Biochemist: Which surface of the target does this nanobody cover? The target is succinate dehydrogenase assembly factor 2 from Leeia, possibly a single domain of it.

Target sequence: MSDFDRIRWRSRRGLLELDIILERFLINEWHGLSLEEQAIYVEILEETDNDLLDMLNGRTDTQVAHWVPMIERLRKA

Starting nanobody: QVQLQESGGGLVQAGGSLRLSCAVSGITISDYRWYWYRQAPGKQRELVAIISRYGITLYADSAKGRFTISRDNTKNTVYLQMDNLKPEDTAVYYCNARDASGSYWGQGTQVTVSS

Structural biologist: It covers a mostly helical face, where target I7, W30, L35, A39 and V42 offer nonpolar surface among acidic D3, E36, E43 and E46 and basic R6 and R10. All structures and binding outcomes here are computed predictions, not measurements. Numbering runs sequentially along each chain, without an antibody scheme.

Biochemist: What does S52Y+A100M do to the binder?

Structural biologist: Predicted affinity decreases sharply. In CDR2, S52 only grazes the target, while Y52 presses against target A39, V42 and E43 and hydrogen-bonds to the A39 backbone. Position 100 in CDR3 stays peripheral. Binder Y37 and L47 lose target E36, suggesting that the ring displaces the framework.

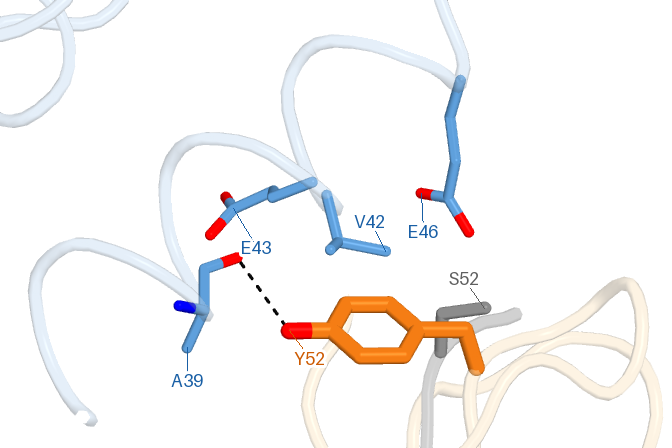
S52Y, with the old side chain in gray, the new in orange, and target A39, V42, E43 and E46 in blue. The close-ups each come from a single predicted structure, whose polar contacts are dashed; the text follows the consensus of the predictions, so the two can differ.

Biochemist: And Y54N+L58R, both in CDR2?

Structural biologist: Predicted affinity decreases. Binder L58 lies against target D3, I7, W30, L35 and Q38; arginine forms a salt bridge to D3 but gives up I7 and L35. N54 trades packing on target E46 for a backbone hydrogen bond to R10. The polar gains apparently cannot replace the lost packing.

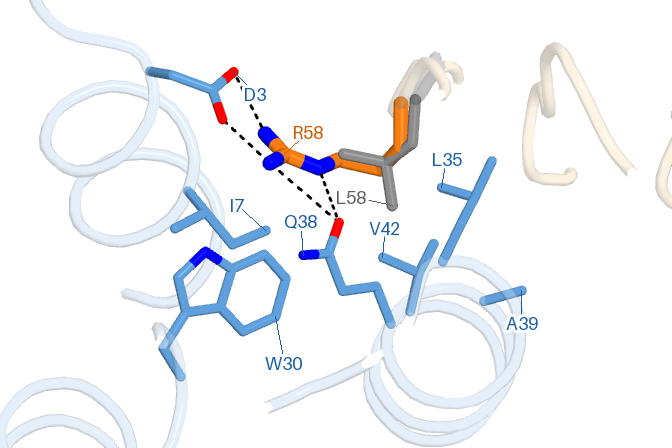
L58R beside target D3, I7, W30, L35 and Q38.

Biochemist: How does L58S+R98Y fare?

Structural biologist: There is a large decrease in predicted affinity, with no reliable placement of the binder. Serine plausibly cannot fill leucine's space, and tyrosine cannot keep the salt bridge from CDR3 to target E36.

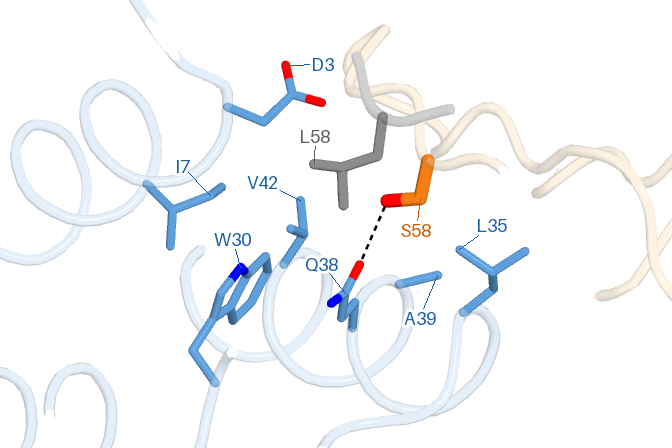
L58S with target I7, W30 and L35.

Biochemist: What about I50T+L58M?

Structural biologist: Predicted affinity decreases. In CDR2, T50 largely loses isoleucine's contact with target A39. M58 still covers nonpolar surface, but binder T57 loses its backbone hydrogen bond to target R6, and binder K64 its salt bridge to D3. Shape may matter alongside hydrophobicity.

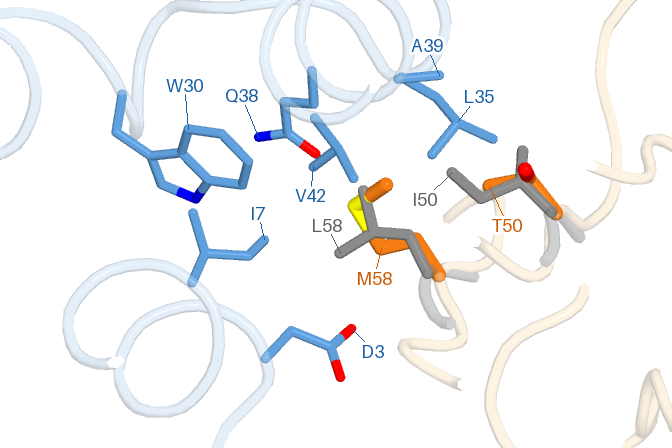
I50T+L58M near target I7, W30, A39 and V42.

Biochemist: What happens with R33F+S52R?

Structural biologist: Predicted affinity decreases greatly, and the pose is uncertain. Phenylalanine removes the CDR1 charge that pairs with target E43 and E46, while arginine may crowd position 52. This candidate cannot separate those effects.

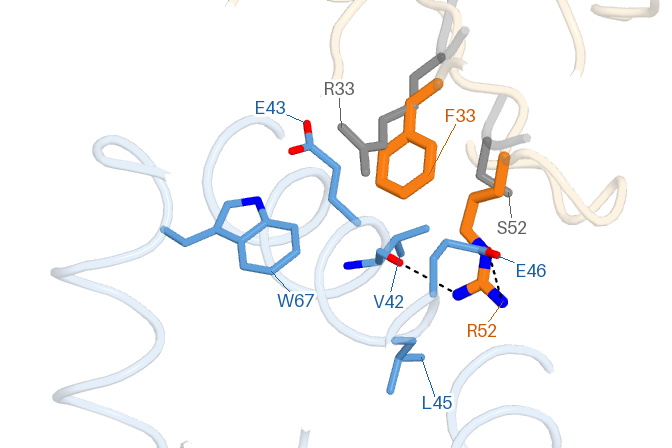
R33F+S52R with target V42, E43 and E46.

Biochemist: And L58K+Y59F?

Structural biologist: It brings a steep decrease in predicted affinity, without a dependable pose. Binder Y59 only skims target D3 and L35, so putting a charge on leucine's nonpolar patch seems the likelier problem.

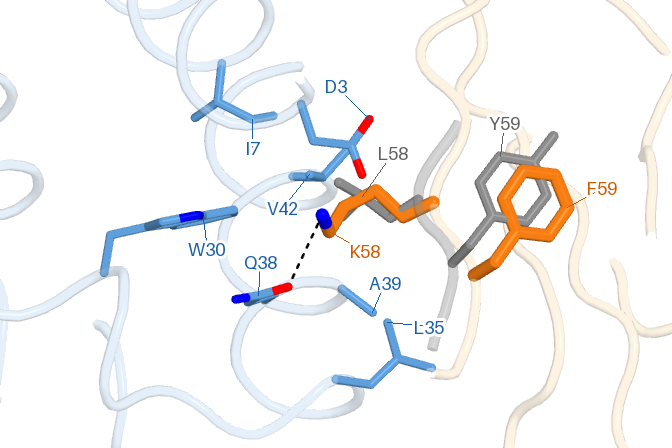
L58K+Y59F beside target D3, I7, W30 and L35.

Biochemist: What comes of I56K+Y59L?

Structural biologist: Again predicted affinity decreases sharply, and the new contacts are unclear. In CDR2, I56 rests on target R10 and V42, so lysine might be repelled by the first and poorly matched to the second.

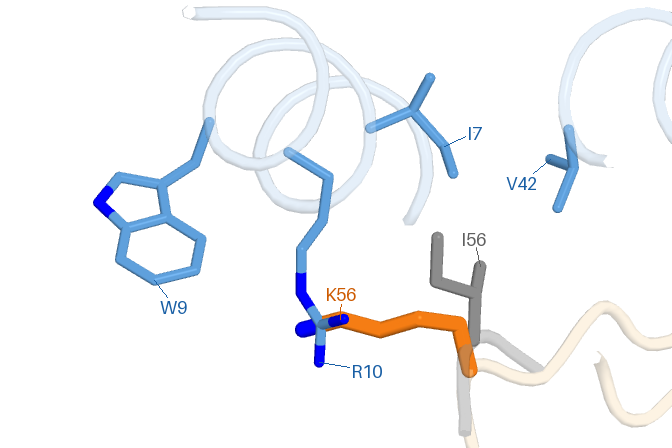
I56K laid onto the earlier design's pose, near target R10 and V42.

Biochemist: How about Y54R+T57S?

Structural biologist: Predicted affinity is essentially unchanged, so the start remains the running best. R54 retains packing on target E46 and adds a backbone hydrogen bond to R10, but approaches the like charge of target R13. S57 loses the bond to target R6. Gains and losses may cancel.

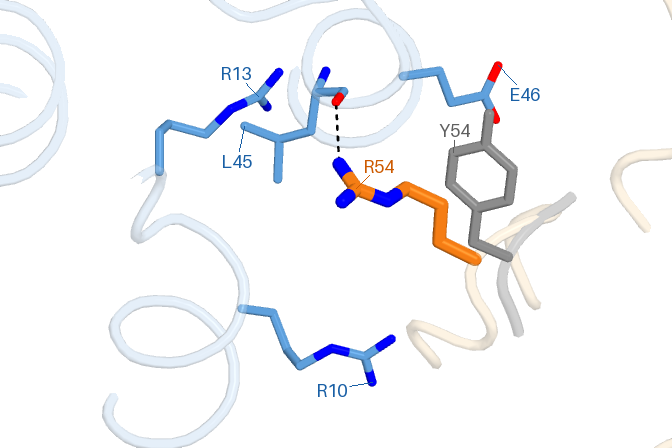
Y54R among target R10, R13 and E46.

Biochemist: What does Y35F+I50K give?

Structural biologist: A large decrease in predicted affinity, with no trustworthy pose. In CDR1, F35 lacks the hydroxyl that bonds to target E43, while K50 puts a charge where isoleucine meets target A39. Either could hurt.

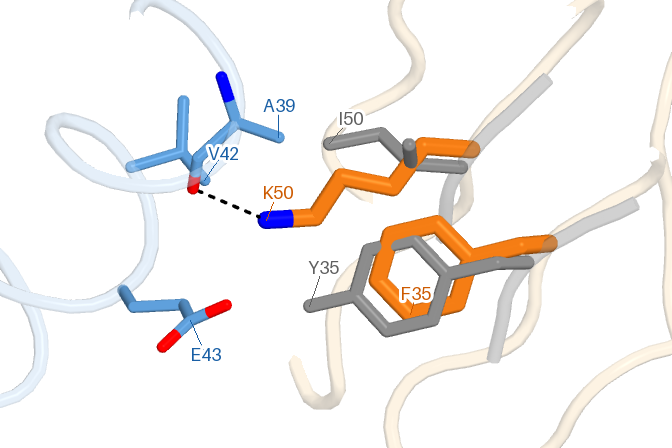
Y35F+I50K with target A39, V42 and E43.

Biochemist: And S52E+L58T?

Structural biologist: Predicted affinity decreases heavily. The binder's placement is unresolved, but E52 could repel target E46, and threonine offers less nonpolar surface than leucine.

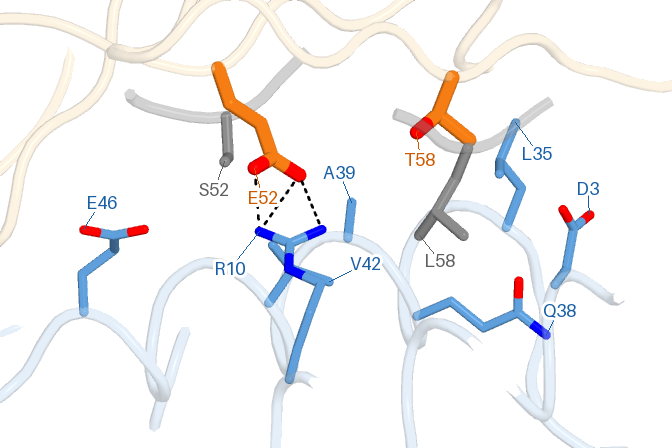
S52E+L58T near target L35, Q38, V42 and E46.

Biochemist: What about S52P+L58H at those same positions?

Structural biologist: This candidate also shows a large decrease in predicted affinity and no clear pose. Proline may distort CDR2, and polar histidine may suit target I7 and W30 poorly.

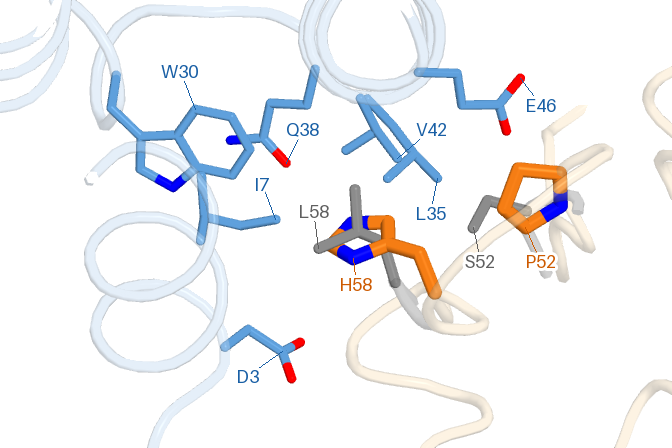
S52P+L58H with target I7, W30, V42 and E46.

Biochemist: How does S52L+I56D turn out?

Structural biologist: Predicted affinity decreases sharply, although D56 forms salt bridges with target R6 and R10, and L52 meets V42. Binder Y35 loses target E43, and K64 loses D3. The new pairs seem to come at the expense of the existing fit.

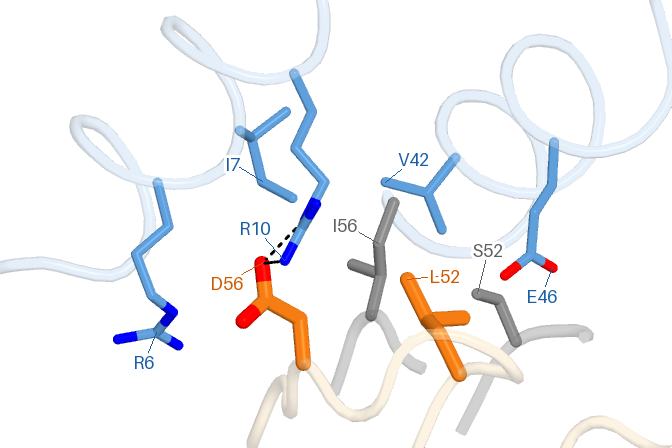
S52L+I56D beside target R6, R10 and V42.

Biochemist: And I50V+S52R?

Structural biologist: The decrease in predicted affinity is large, with no convincing pose. Valine shortens the side chain reaching target A39, and arginine may be too bulky for serine's place despite nearby target E46.

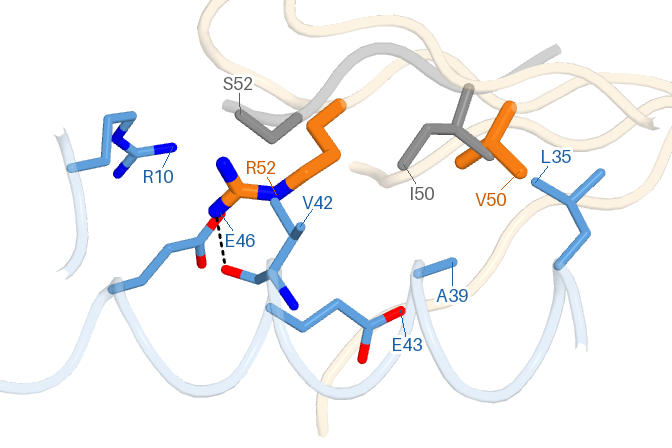
I50V+S52R with target A39, V42 and E46.

Biochemist: What does Y54N+L58M do?

Structural biologist: It decreases predicted affinity. N54 hardly reaches target E46, which tyrosine packs against, and M58 gains target V42 but leaves D3 and I7. Either loss of packing could contribute.

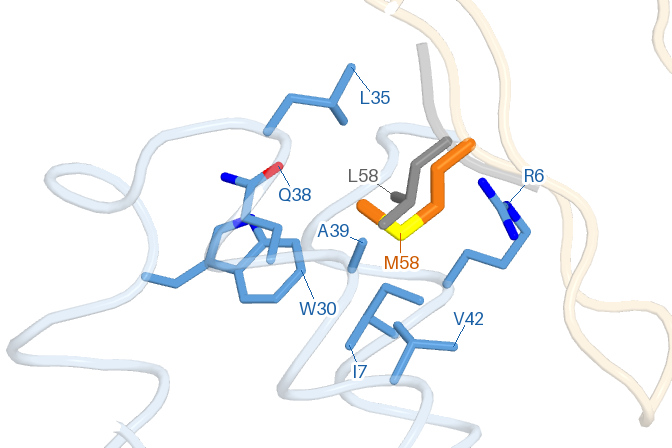
L58M near target I7, W30, L35 and V42.

Biochemist: How about R33V+S52V?

Structural biologist: Predicted affinity decreases. V33 still touches target E43, but loses arginine's salt bridges and its packing on E46. V52 adds contact with target A39 and V42, apparently without compensating, and binder R53 loses its backbone hydrogen bond to E46.

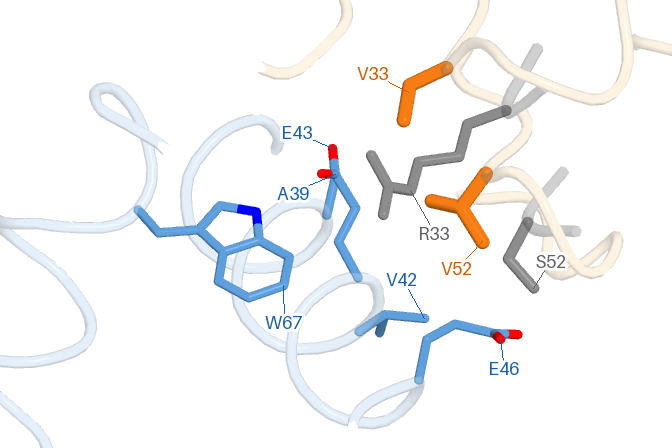
R33V+S52V with target A39, V42, E43 and E46.

Biochemist: And Y54T+A100G?

Structural biologist: Predicted affinity increases, and both changes carry forward into the new running best. Tyrosine's packing on target E46 gives way to light contact with R10 and E46, while G100 merely brushes target V64 and H66. These contacts do not explain the gain.

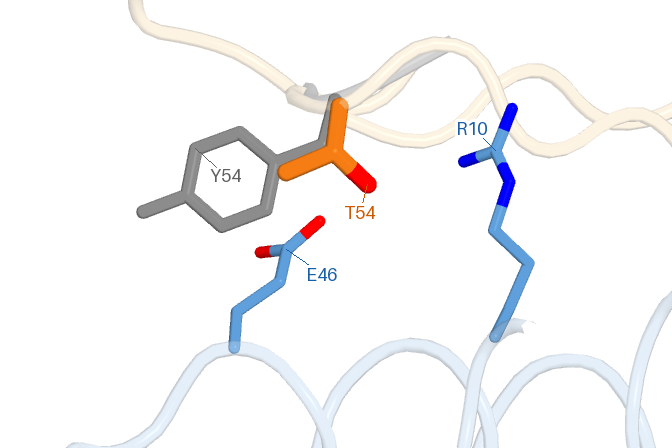
Y54T beside target R10 and E46.

Biochemist: On that background, what does I56W+L58T do?

Structural biologist: Predicted affinity decreases greatly, leaving no reliable pose. Tryptophan may be too large for isoleucine's place against target R10 and V42, and threonine probably covers target I7 and W30 less well than leucine.

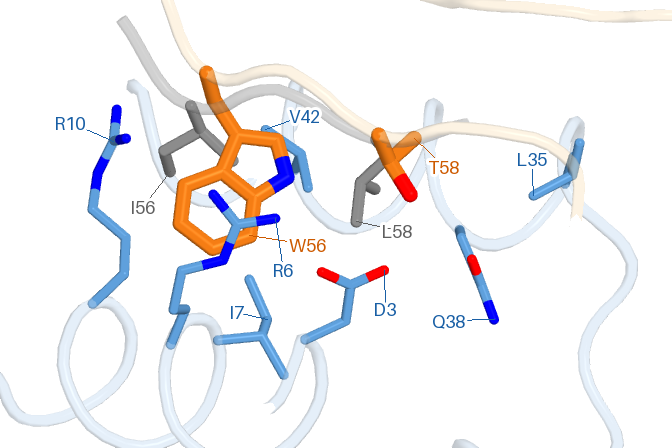
I56W+L58T with target I7, R10, Q38 and V42.

Biochemist: What about R53P+L58D?

Structural biologist: There is a steep decrease in predicted affinity, and the placement is uncertain. Proline removes the CDR2 salt bridge to target E46, while aspartate would put negative charge beside target D3 and the nonpolar patch.

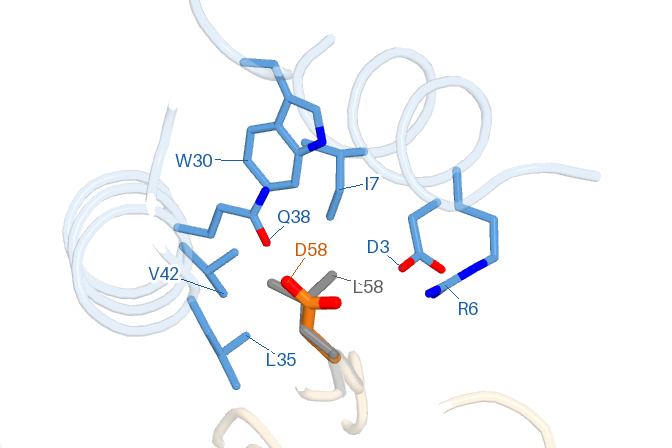
L58D laid onto the earlier design's pose, near target D3, I7 and W30.

Biochemist: And R33F+D99L?

Structural biologist: Predicted affinity increases, making this candidate the running best. Where R33 touches target E43 and pairs with E46, F33 spreads across V42, E43 and E46. Binder S52, R53 and T54 gain hydrogen bonds to E46, perhaps replacing arginine as its partners. L99 in CDR3 has no stable target contact, like D99 before it, but neither change is tested alone. The contrast with R33F+S52R suggests that the ring's effect depends on its surroundings.

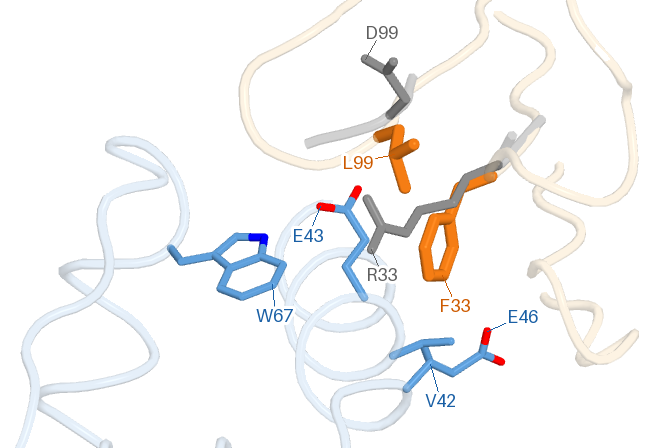
R33F+D99L with target V42, E43 and E46.

Biochemist: Which design is best overall?

Structural biologist: The one carrying R33F+Y54T+D99L+A100G. Its predicted affinity is far above that of the start, and its interface is modelled with confidence.

Final nanobody: QVQLQESGGGLVQAGGSLRLSCAVSGITISDYFWYWYRQAPGKQRELVAIISRTGITLYADSAKGRFTISRDNTKNTVYLQMDNLKPEDTAVYYCNARLGSGSYWGQGTQVTVSS

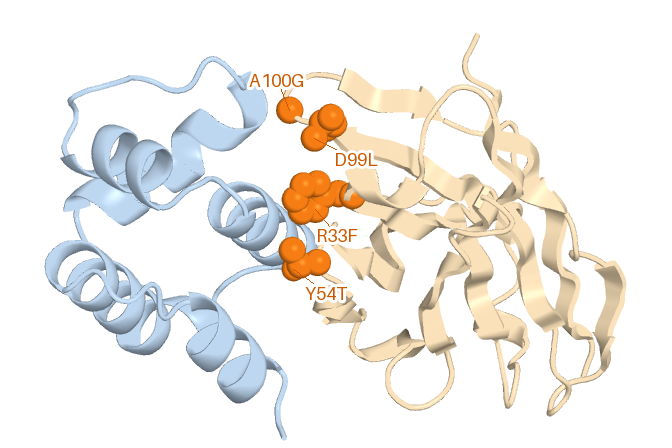
The whole final complex, with the target pale blue, the binder pale orange and side chains that differ from the start as orange spheres.

Biochemist: So what does this target want from a binder?

Structural biologist: The predictions favor aliphatic side chains over its nonpolar surface: binder L58 against target I7 and W30, I50 against A39, and I56 against V42 and R10. An aromatic ring at binder position 33 can extend that packing.

They also favor polar partners for the target's charged residues. Binder S52, R53 and T54 surround E46, Y35 and R98 engage E43, framework Y37 and K64 meet E36 and D3 respectively, and the T57 backbone bonds to R6.

They disfavor replacing L58, even with methionine, exchanging the small S52, or placing charge at positions 50 and 56, though all of this rests on paired changes. Overall, they favor preserving close packing over adding salt bridges at its expense.